Interviewer: How does a small helical protein grip a surface where greasy side chains lie among acidic ones? That is the problem posed by this site on a RelE/ParE family toxin, from a type II toxin-antitoxin system of Endozoicomonas.

The target sequence is MIEWSSAALEQLEAHCEFIDNHVEGIASEDVVVEIVDTIASLERFPKMGRRIKNNIYKLTAVSSRYIIHYTIGNTVRIEGIYHYRQNRDRP

The starting minibinder is QEEEEAEEARAAALRLLFRILASFPLSAEILSEMASFLRGIRNARRRHRRARGGRRVLRRVARALHRFRAFLKEVIPEEEKKKQQ

Backbone model:
């Protein structure tokens, strides 16, 4: 099972609003499709991302250039959605 | 016009998606189905832009959005079904 923190959903909504208002050639559903598709793999392969610390991991949606932070517990919980500009200097 | 109706339907579908994501945990299978429906909507909207927009293409977008909304309503857990009695 995969769940979302309220913070992660607020971030995703903000990204969608930005894309729809400021980015031509890309619709927000393009980004949502990639992120959801990427996250779906975490149920079967929860450790496929890179460990940040403890049970906190990050995974990249490469085409849209978003980084997904998540935790592994009884469920996989999505903690944040960030654009590469926010984390581009991090390995 | 018809483009405005398609955009409103898209926005409504996204709002419903976010409500469901906020409400309860979802299996990878359901998330994959959501992605599949969203890809269908994306492809239909891309055809509309390339074909310079047409009534038939807009109907395909509307149909795809209607199916997506129907699917999302079926994801609602058993607790919601009790309210229909």
């Amino acid at each position: 099972m995969i769940e979302w923190s309220s913070a992660a959903l607020e971030q995703l909504e903000a990204h969608c609003e930005f894309i729809d208002n400021h980015v031509e050639g890309i619709a927000s559903e393009d980004v949502v499709v990639e992120i959801v598709d990427t996250i779906a793999s975490l149920e079967r392969f929860p450790k496929m991302g890179r460990r940040i610390k403890n049970n906190i991991y990050k995974l990249t949606a490469v085409s849209s250039r978003y980084i997904i932070h998540y935790t592994i517990g009884n469920t996989v919980r999505i903690e944040g959605i960030y654009h590469y500009r926010q984390n581009r200097d991090r390995p | 016009q018809e483009e405005e109706e398609a955009e409103e339907a898209r926005a409504a579908a996204l709002r419903l998606l976010f409500r469901i994501l906020a409400s309860f945990p979802l299996s990878a299978e359901i998330l994959s189905e959501m992605a599949s429906f969203l890809r269908g909507i994306r492809n239909a909207r891309r055809r509309h832009r390339r074909a310079r927009g047409g009534r038939r293409v807009l109907r395909r977008v509307a149909r795809a959005l209607h199916r997506f909304r129907a699917f999302l309503k079926e994801v609602i857990p058993e607790e919601e079904k009790k309210k229909q009695q």

Designer: It has to cover the nonpolar patches without stranding charges away from water. Every structure and outcome here is a model's prediction, not a measurement.

Interviewer: The first candidate carries A28N and R45Q, both in the binder's second helix.

Designer: A28 rests against target A40 and E43, with a backbone hydrogen bond to E43, and R45 forms a salt bridge with target E29. Computed binding goes down. N28 keeps the hydrogen bond but leaves A40, while Q45 only grazes E29. Either loss could matter.

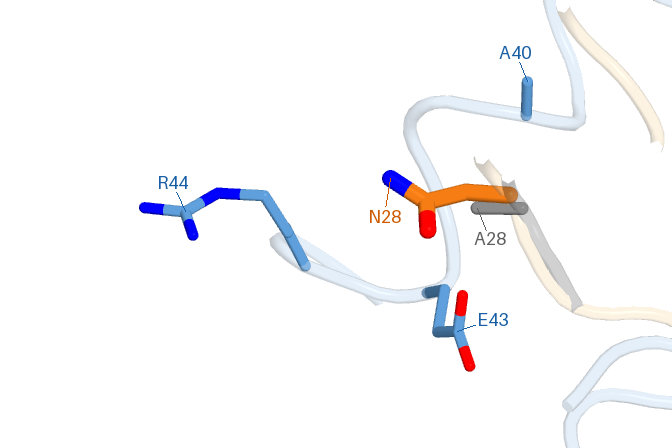
A28N beside target A40, E43 and R44, with the old side chain gray, the new one orange and target residues blue. Dashes in these pictures mark polar contacts in a single prediction; a bond that most other predictions lack is treated as absent in the text.

Interviewer: What about L26Y with R39L?

Designer: Loop residue L26 hydrogen-bonds to target I2, backbone to backbone. R39, in the second helix, lies against target V33 and pairs with D37. The candidate scores far below the start, and the model cannot place it reliably. Leucine cannot replace that salt bridge, and tyrosine may disturb the loop.

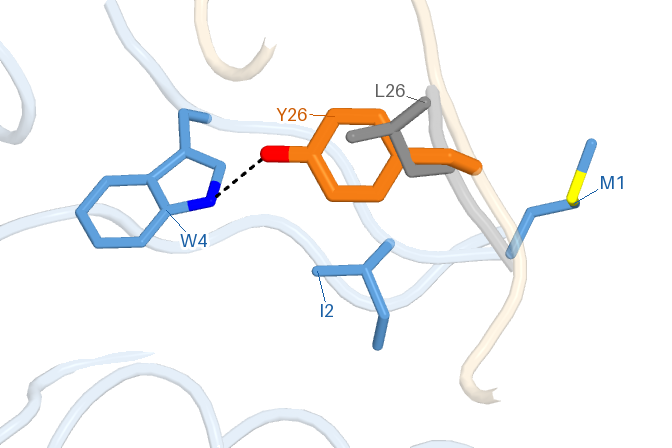
L26Y with target M1, I2 and W4.

Interviewer: And two tyrosines, S27Y and L38Y?

Designer: S27, in the loop, brushes target M1 and E43, while L38, in the second helix, covers target V32 and V33. Predicted affinity falls sharply, with no dependable binding arrangement. A ring may fit poorly over those valines, though both mutations are suspects.

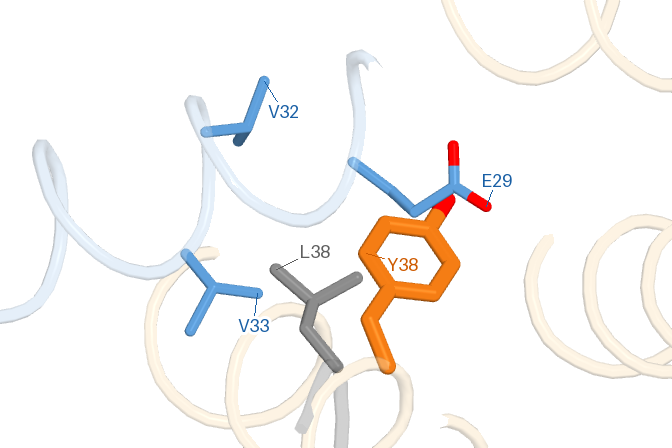
L38Y near target E29, V32 and V33.

Interviewer: How do R10Y and F18H fare in the first helix?

Designer: R10 makes salt bridges with target D20 and E29 and a hydrogen bond to S28. F18 lies on target L12 and E13. This candidate is much less likely to bind, by the model, and its position is uncertain. Losing a charge and a greasy ring together leaves the cause open.

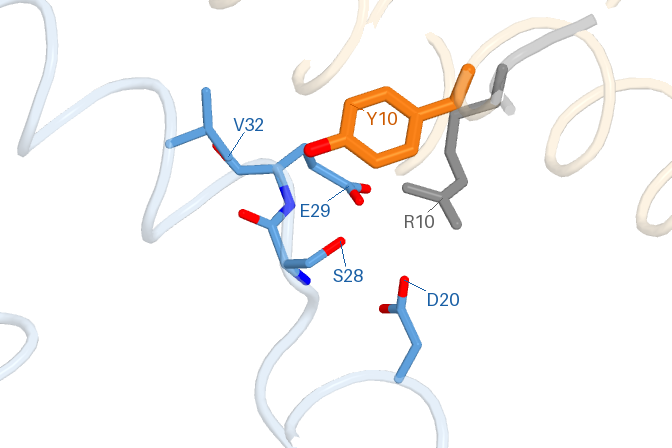
R10Y among target D20, S28, E29 and V32.

Interviewer: Take A11R with A28G.

Designer: A11, in the first helix, has no lasting contact, and A28 sits against target A40 and E43. Computed binding goes up, making this the current lead. R11 finds no steady partner, and G28 keeps just the backbone bond to E43. Glycine may ease a tight approach, or arginine may suit the acidic surroundings. The contacts don't settle it, and binder E7 even comes near the like-charged target D20.

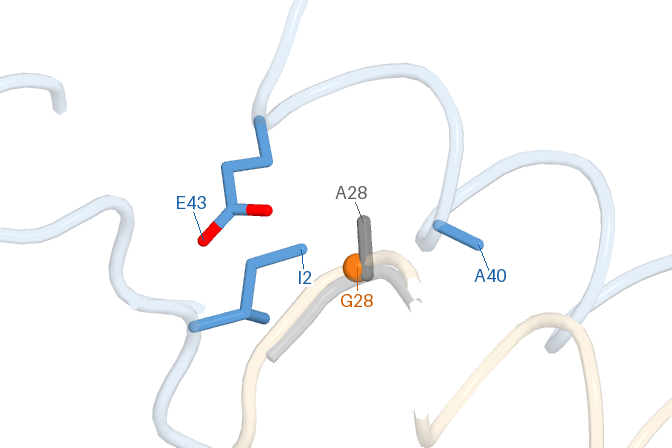
A28G with target I2, A40 and E43.

Interviewer: On that background, what do M34I and G54P do?

Designer: M34, in the second helix, skims target V36, and G54, in the third, has no regular partner. Predicted affinity is about unchanged, so the current lead stays. I34 also just skims V36 and P54 makes no steady contact, suggesting that both positions are peripheral.

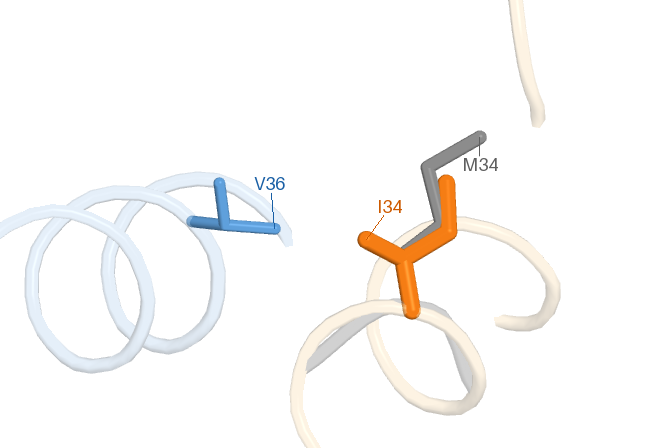
M34I beside target V36.

Interviewer: Suppose F18M and R45M go in together.

Designer: In the current lead, F18 covers target L12, E13 and C16, and R45 pairs with target E29. The candidate scores about level and is not kept. M18 holds L12 and E13, while M45 hardly reaches E29. Binder R10 and L14 now settle against E29, and L14 against target V32 too, perhaps offsetting the lost bridge.

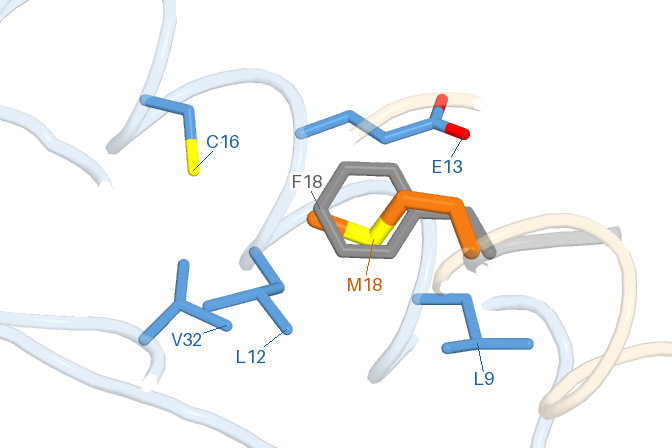
F18M with target L9, L12, E13, C16 and V32.

Interviewer: What happens with the loop mutations S27H and R49L?

Designer: S27 lightly touches target M1 and E43, and R49 hydrogen-bonds to the backbone of target G25. Computed binding holds roughly steady, and neither is adopted. H27 leans on M1, while L49 loses the hydrogen bond. These may be minor contacts, or the gain and loss may cancel.

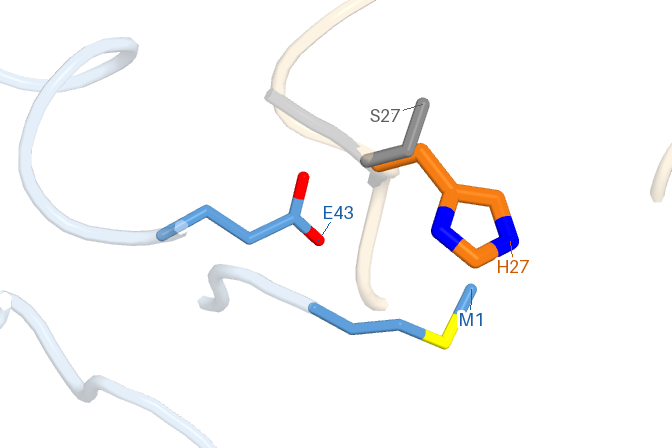
S27H near target M1 and E43.

Interviewer: And S27F with R46F?

Designer: S27 has only those light contacts, whereas R46, in the second helix, forms a salt bridge with target D30. Predicted affinity falls steeply, and no trustworthy complex emerges. Since histidine is tolerated at 27, the lost bridge is a plausible cause, though phenylalanine could also upset the loop.

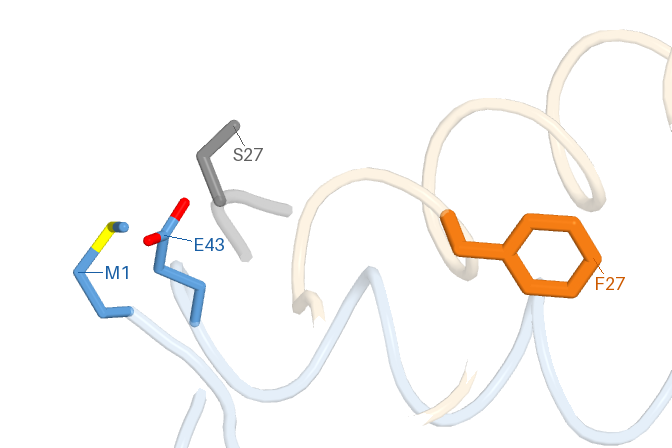
S27F laid onto the earlier design's pose, with target M1 and E43.

Interviewer: How about R10Q and L21G?

Designer: R10 engages target D20, S28 and E29, while L21, further along the first helix, nestles against target W4 and L9. The pair scores far below the current lead, without a reliable docking position. Glycine removes a hydrophobic side chain and can loosen a helix, so the drop need not come from glutamine.

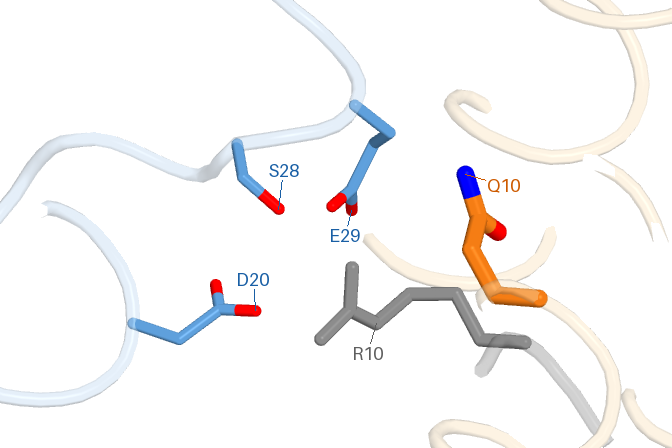
R10Q with target D20, S28 and E29.

Interviewer: Then comes R10I with P77A.

Designer: R10 has the same polar partners, and P77, in the third helix, makes no steady target contact. Predicted affinity rises greatly, and this becomes the current lead. I10 merely grazes target E29, but binder L14 and F18 gain contact with target V32, and binder E7 is no longer close to D20. The first helix may seat better, and alanine may steady the third, but their shares can't be separated. Evidently R10's salt bridges are dispensable here.

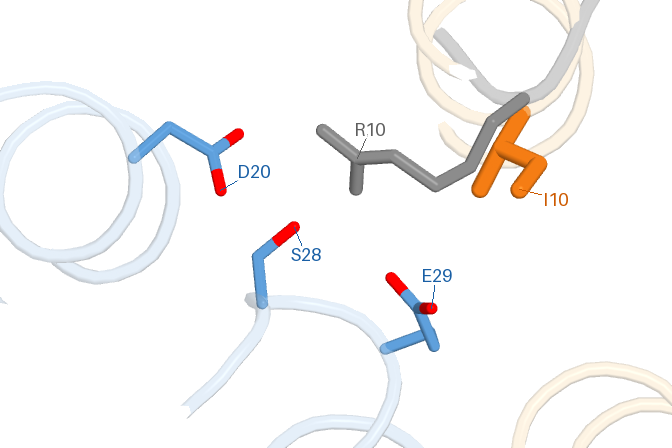
R10I with target D20, S28 and E29.

Interviewer: From there, what do L26N and S27M bring?

Designer: L26 makes the backbone bond to target I2, and S27 brushes target M1 and E43. Computed binding goes down heavily, leaving the placement unresolved. Asparagine can form the same backbone bond in principle, so leucine's side chain may help shape the loop. Methionine's part is unknown.

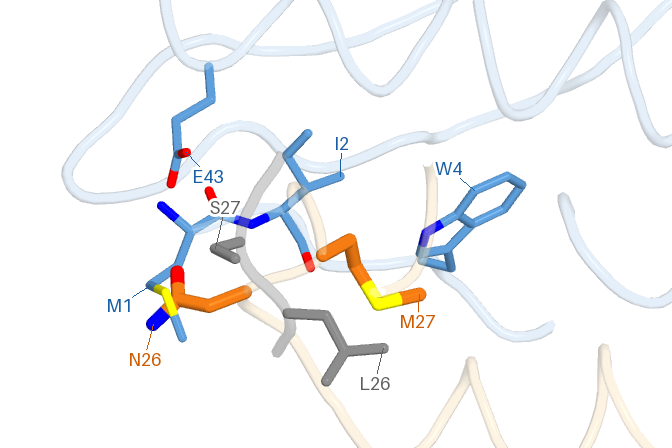
L26N and S27M laid onto the earlier design's pose, with target M1, I2, W4 and E43.

Interviewer: Consider G28I with L31M.

Designer: G28 bonds through its backbone to target E43, and L31, a helical turn away, sits among target I2, V36 and A40. By the model, the candidate is far less likely to bind. I28 presses on I2, A40 and E43 but loses the hydrogen bond. M31 touches I2 and W4, leaving V36 and A40. Bulk at 28 may push the helix off its seat, consistent with the asparagine result.

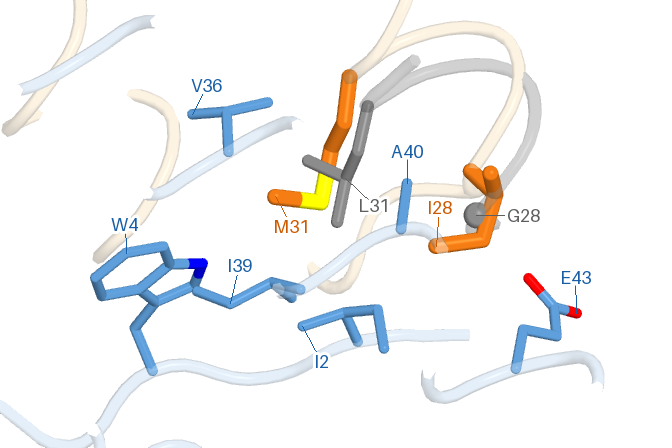
L31M and G28I among target I2, W4, V36, I39, A40 and E43.

Interviewer: What of two glutamines, L38Q and R45Q?

Designer: L38 covers target V32 and V33, and R45 pairs with target E29. The candidate scores far below the current lead and has no convincing placement. An earlier candidate gives up R45's bridge at little net cost, so I suspect the polar amide facing the valines.

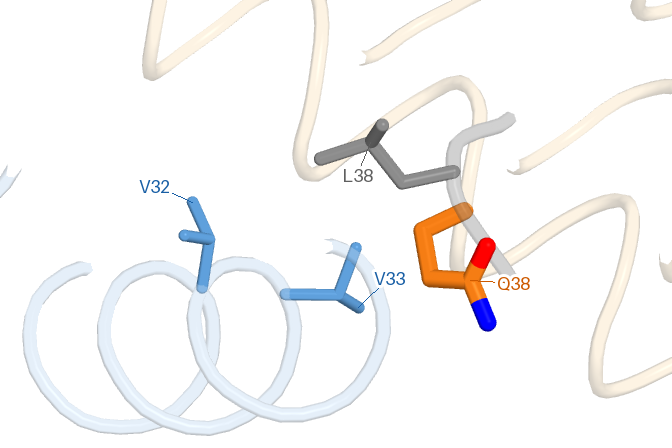
L38Q beside target V32 and V33.

Interviewer: And P25F with A35K?

Designer: Loop residue P25 lies against target M1 and E3, and A35, in the second helix, against target D37. Predicted affinity falls a long way, and the model settles on no clear complex. Proline may hold the loop in shape, and lysine may lack room despite the nearby acid.

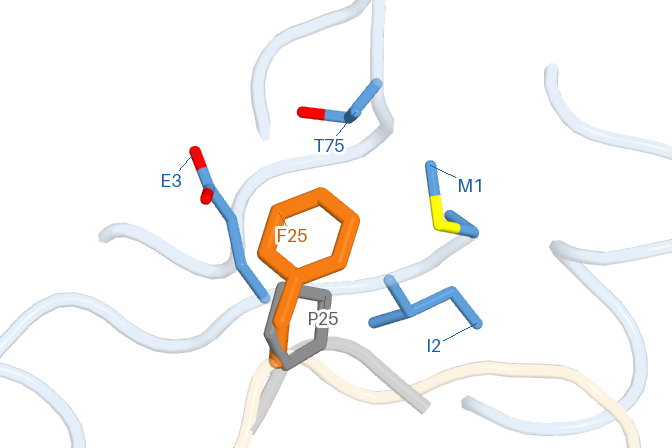
P25F with target M1, I2, E3 and T75.

Interviewer: What does F18H do alongside E29Q?

Designer: F18 now spans target L12, E13, C16 and V32. The binder's own E29, in the second helix, scarcely touches target E43. Computed binding goes down. H18 keeps L12 and E13 but loses C16 and V32, while Q29 stays marginal. The smaller, more polar ring is the likelier cause, and a salt bridge gained between binder R42 and target D30 does not make up the loss.

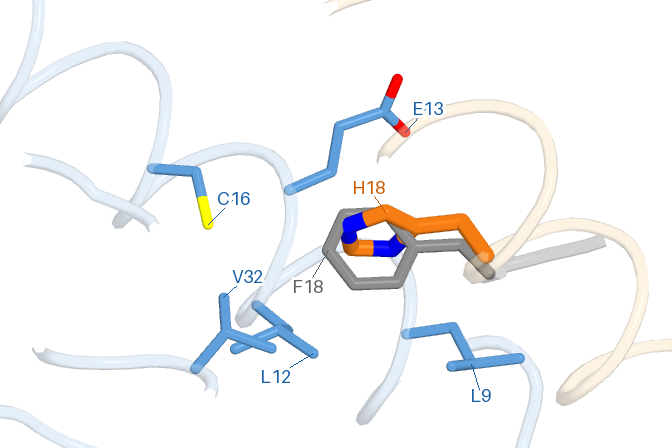
F18H with target L9, L12, E13, C16 and V32.

Interviewer: How does L21E with R42F come out?

Designer: L21 contacts target W4 and L9, and R42, in the second helix, rests on target D30. This candidate is much less likely to bind, by the model, with no credible arrangement found. A charge against a greasy patch and a ring among acids could both be costly.

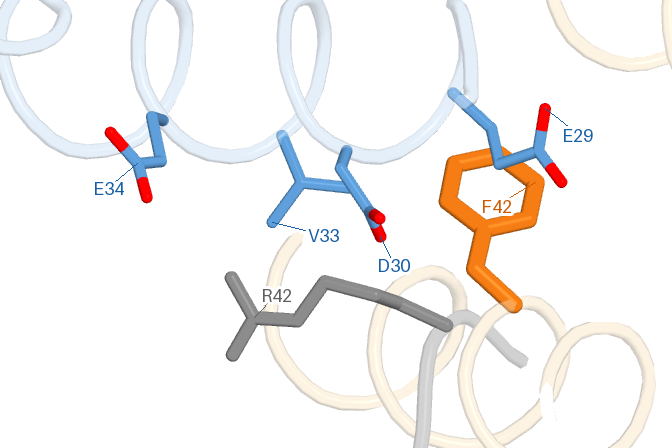
R42F near target E29, D30, V33 and E34.

Interviewer: Take L21F and L31Y.

Designer: L21 meets target W4 and L9, and L31 meets target I2, V36 and A40. The candidate scores about even, so the current lead stands. Both rings keep those partners. F21 adds target V36, while Y31 adds I39 and a hydrogen bond to W4. Binder L38 loses target V32, however. The patch seems to have room for aromatics without rewarding them overall.

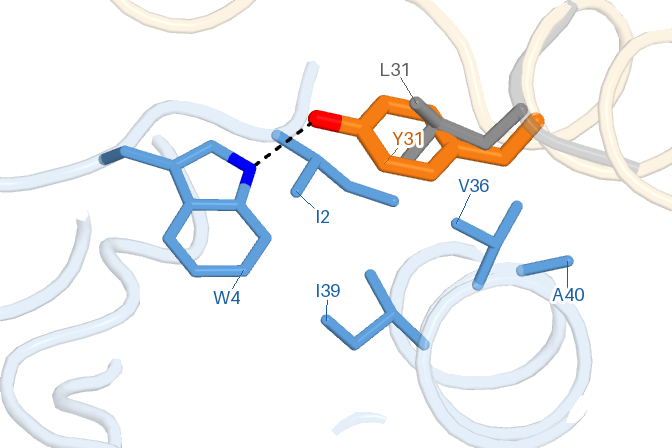
L31Y among target I2, W4, V36, I39 and A40.

Interviewer: And R11A with R42K?

Designer: R11 just grazes target D20, and R42 lies on target D30. Predicted affinity hardly moves, and neither mutation is kept. A11 has no steady contact, while K42 stays on D30, preserving the positive charge. That hints that G28 mattered more than R11 in their joint gain, though the background now differs.

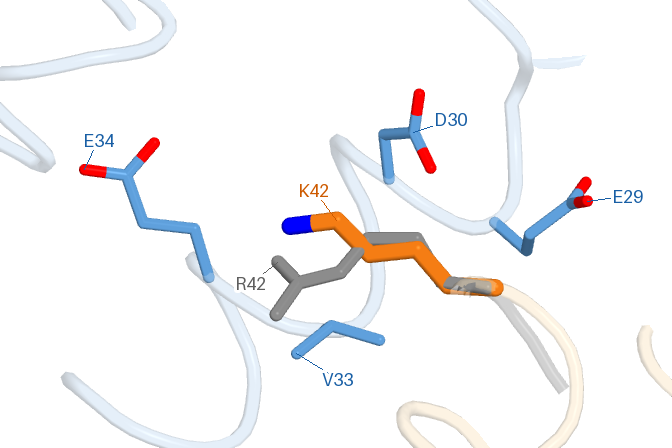
R42K with target E29, D30, V33 and E34.

Interviewer: Which design comes out best?

Designer: The one with R10I, A11R, A28G and P77A. It scores far above the start, with a confidently predicted interface.

Its sequence is QEEEEAEEAIRAALRLLFRILASFPLSGEILSEMASFLRGIRNARRRHRRARGGRRVLRRVARALHRFRAFLKEVIAEEEKKKQQ

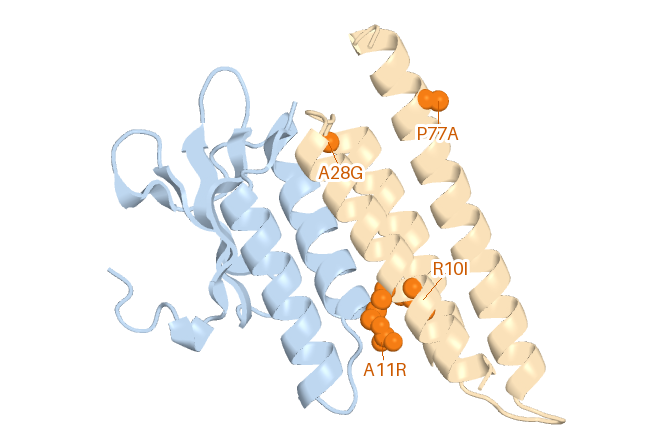
The whole final complex, with the target pale blue, the binder pale orange and side chains that differ from the start as orange spheres.

Interviewer: So what does this target want from a binder?

Designer: The predictions favor a hydrophobic core, with binder L14, F18 and L38 around target V32, L21 on W4 and L9, and L31 on I2, V36 and A40. Methionine at 18, or aromatics at 21 and 31, appear tolerable. They also favor keeping P25 and L26 against the target's N-terminus, and a tiny residue at 28 whose backbone reaches target E43.

At the acidic rim, binder R39, R42, R45 and R46 meet target D37, D30 and E29, with lysine acceptable at 42. Salt bridges are not always needed, as isoleucine at 10 shows.

Because the mutations come in pairs, the warnings are inferences. The predictions argue against bulk at 28, disturbing the loop at 25 and 26, replacing R39, R42 or R46 with greasy residues, and putting polar side chains at 18, 21 or 38.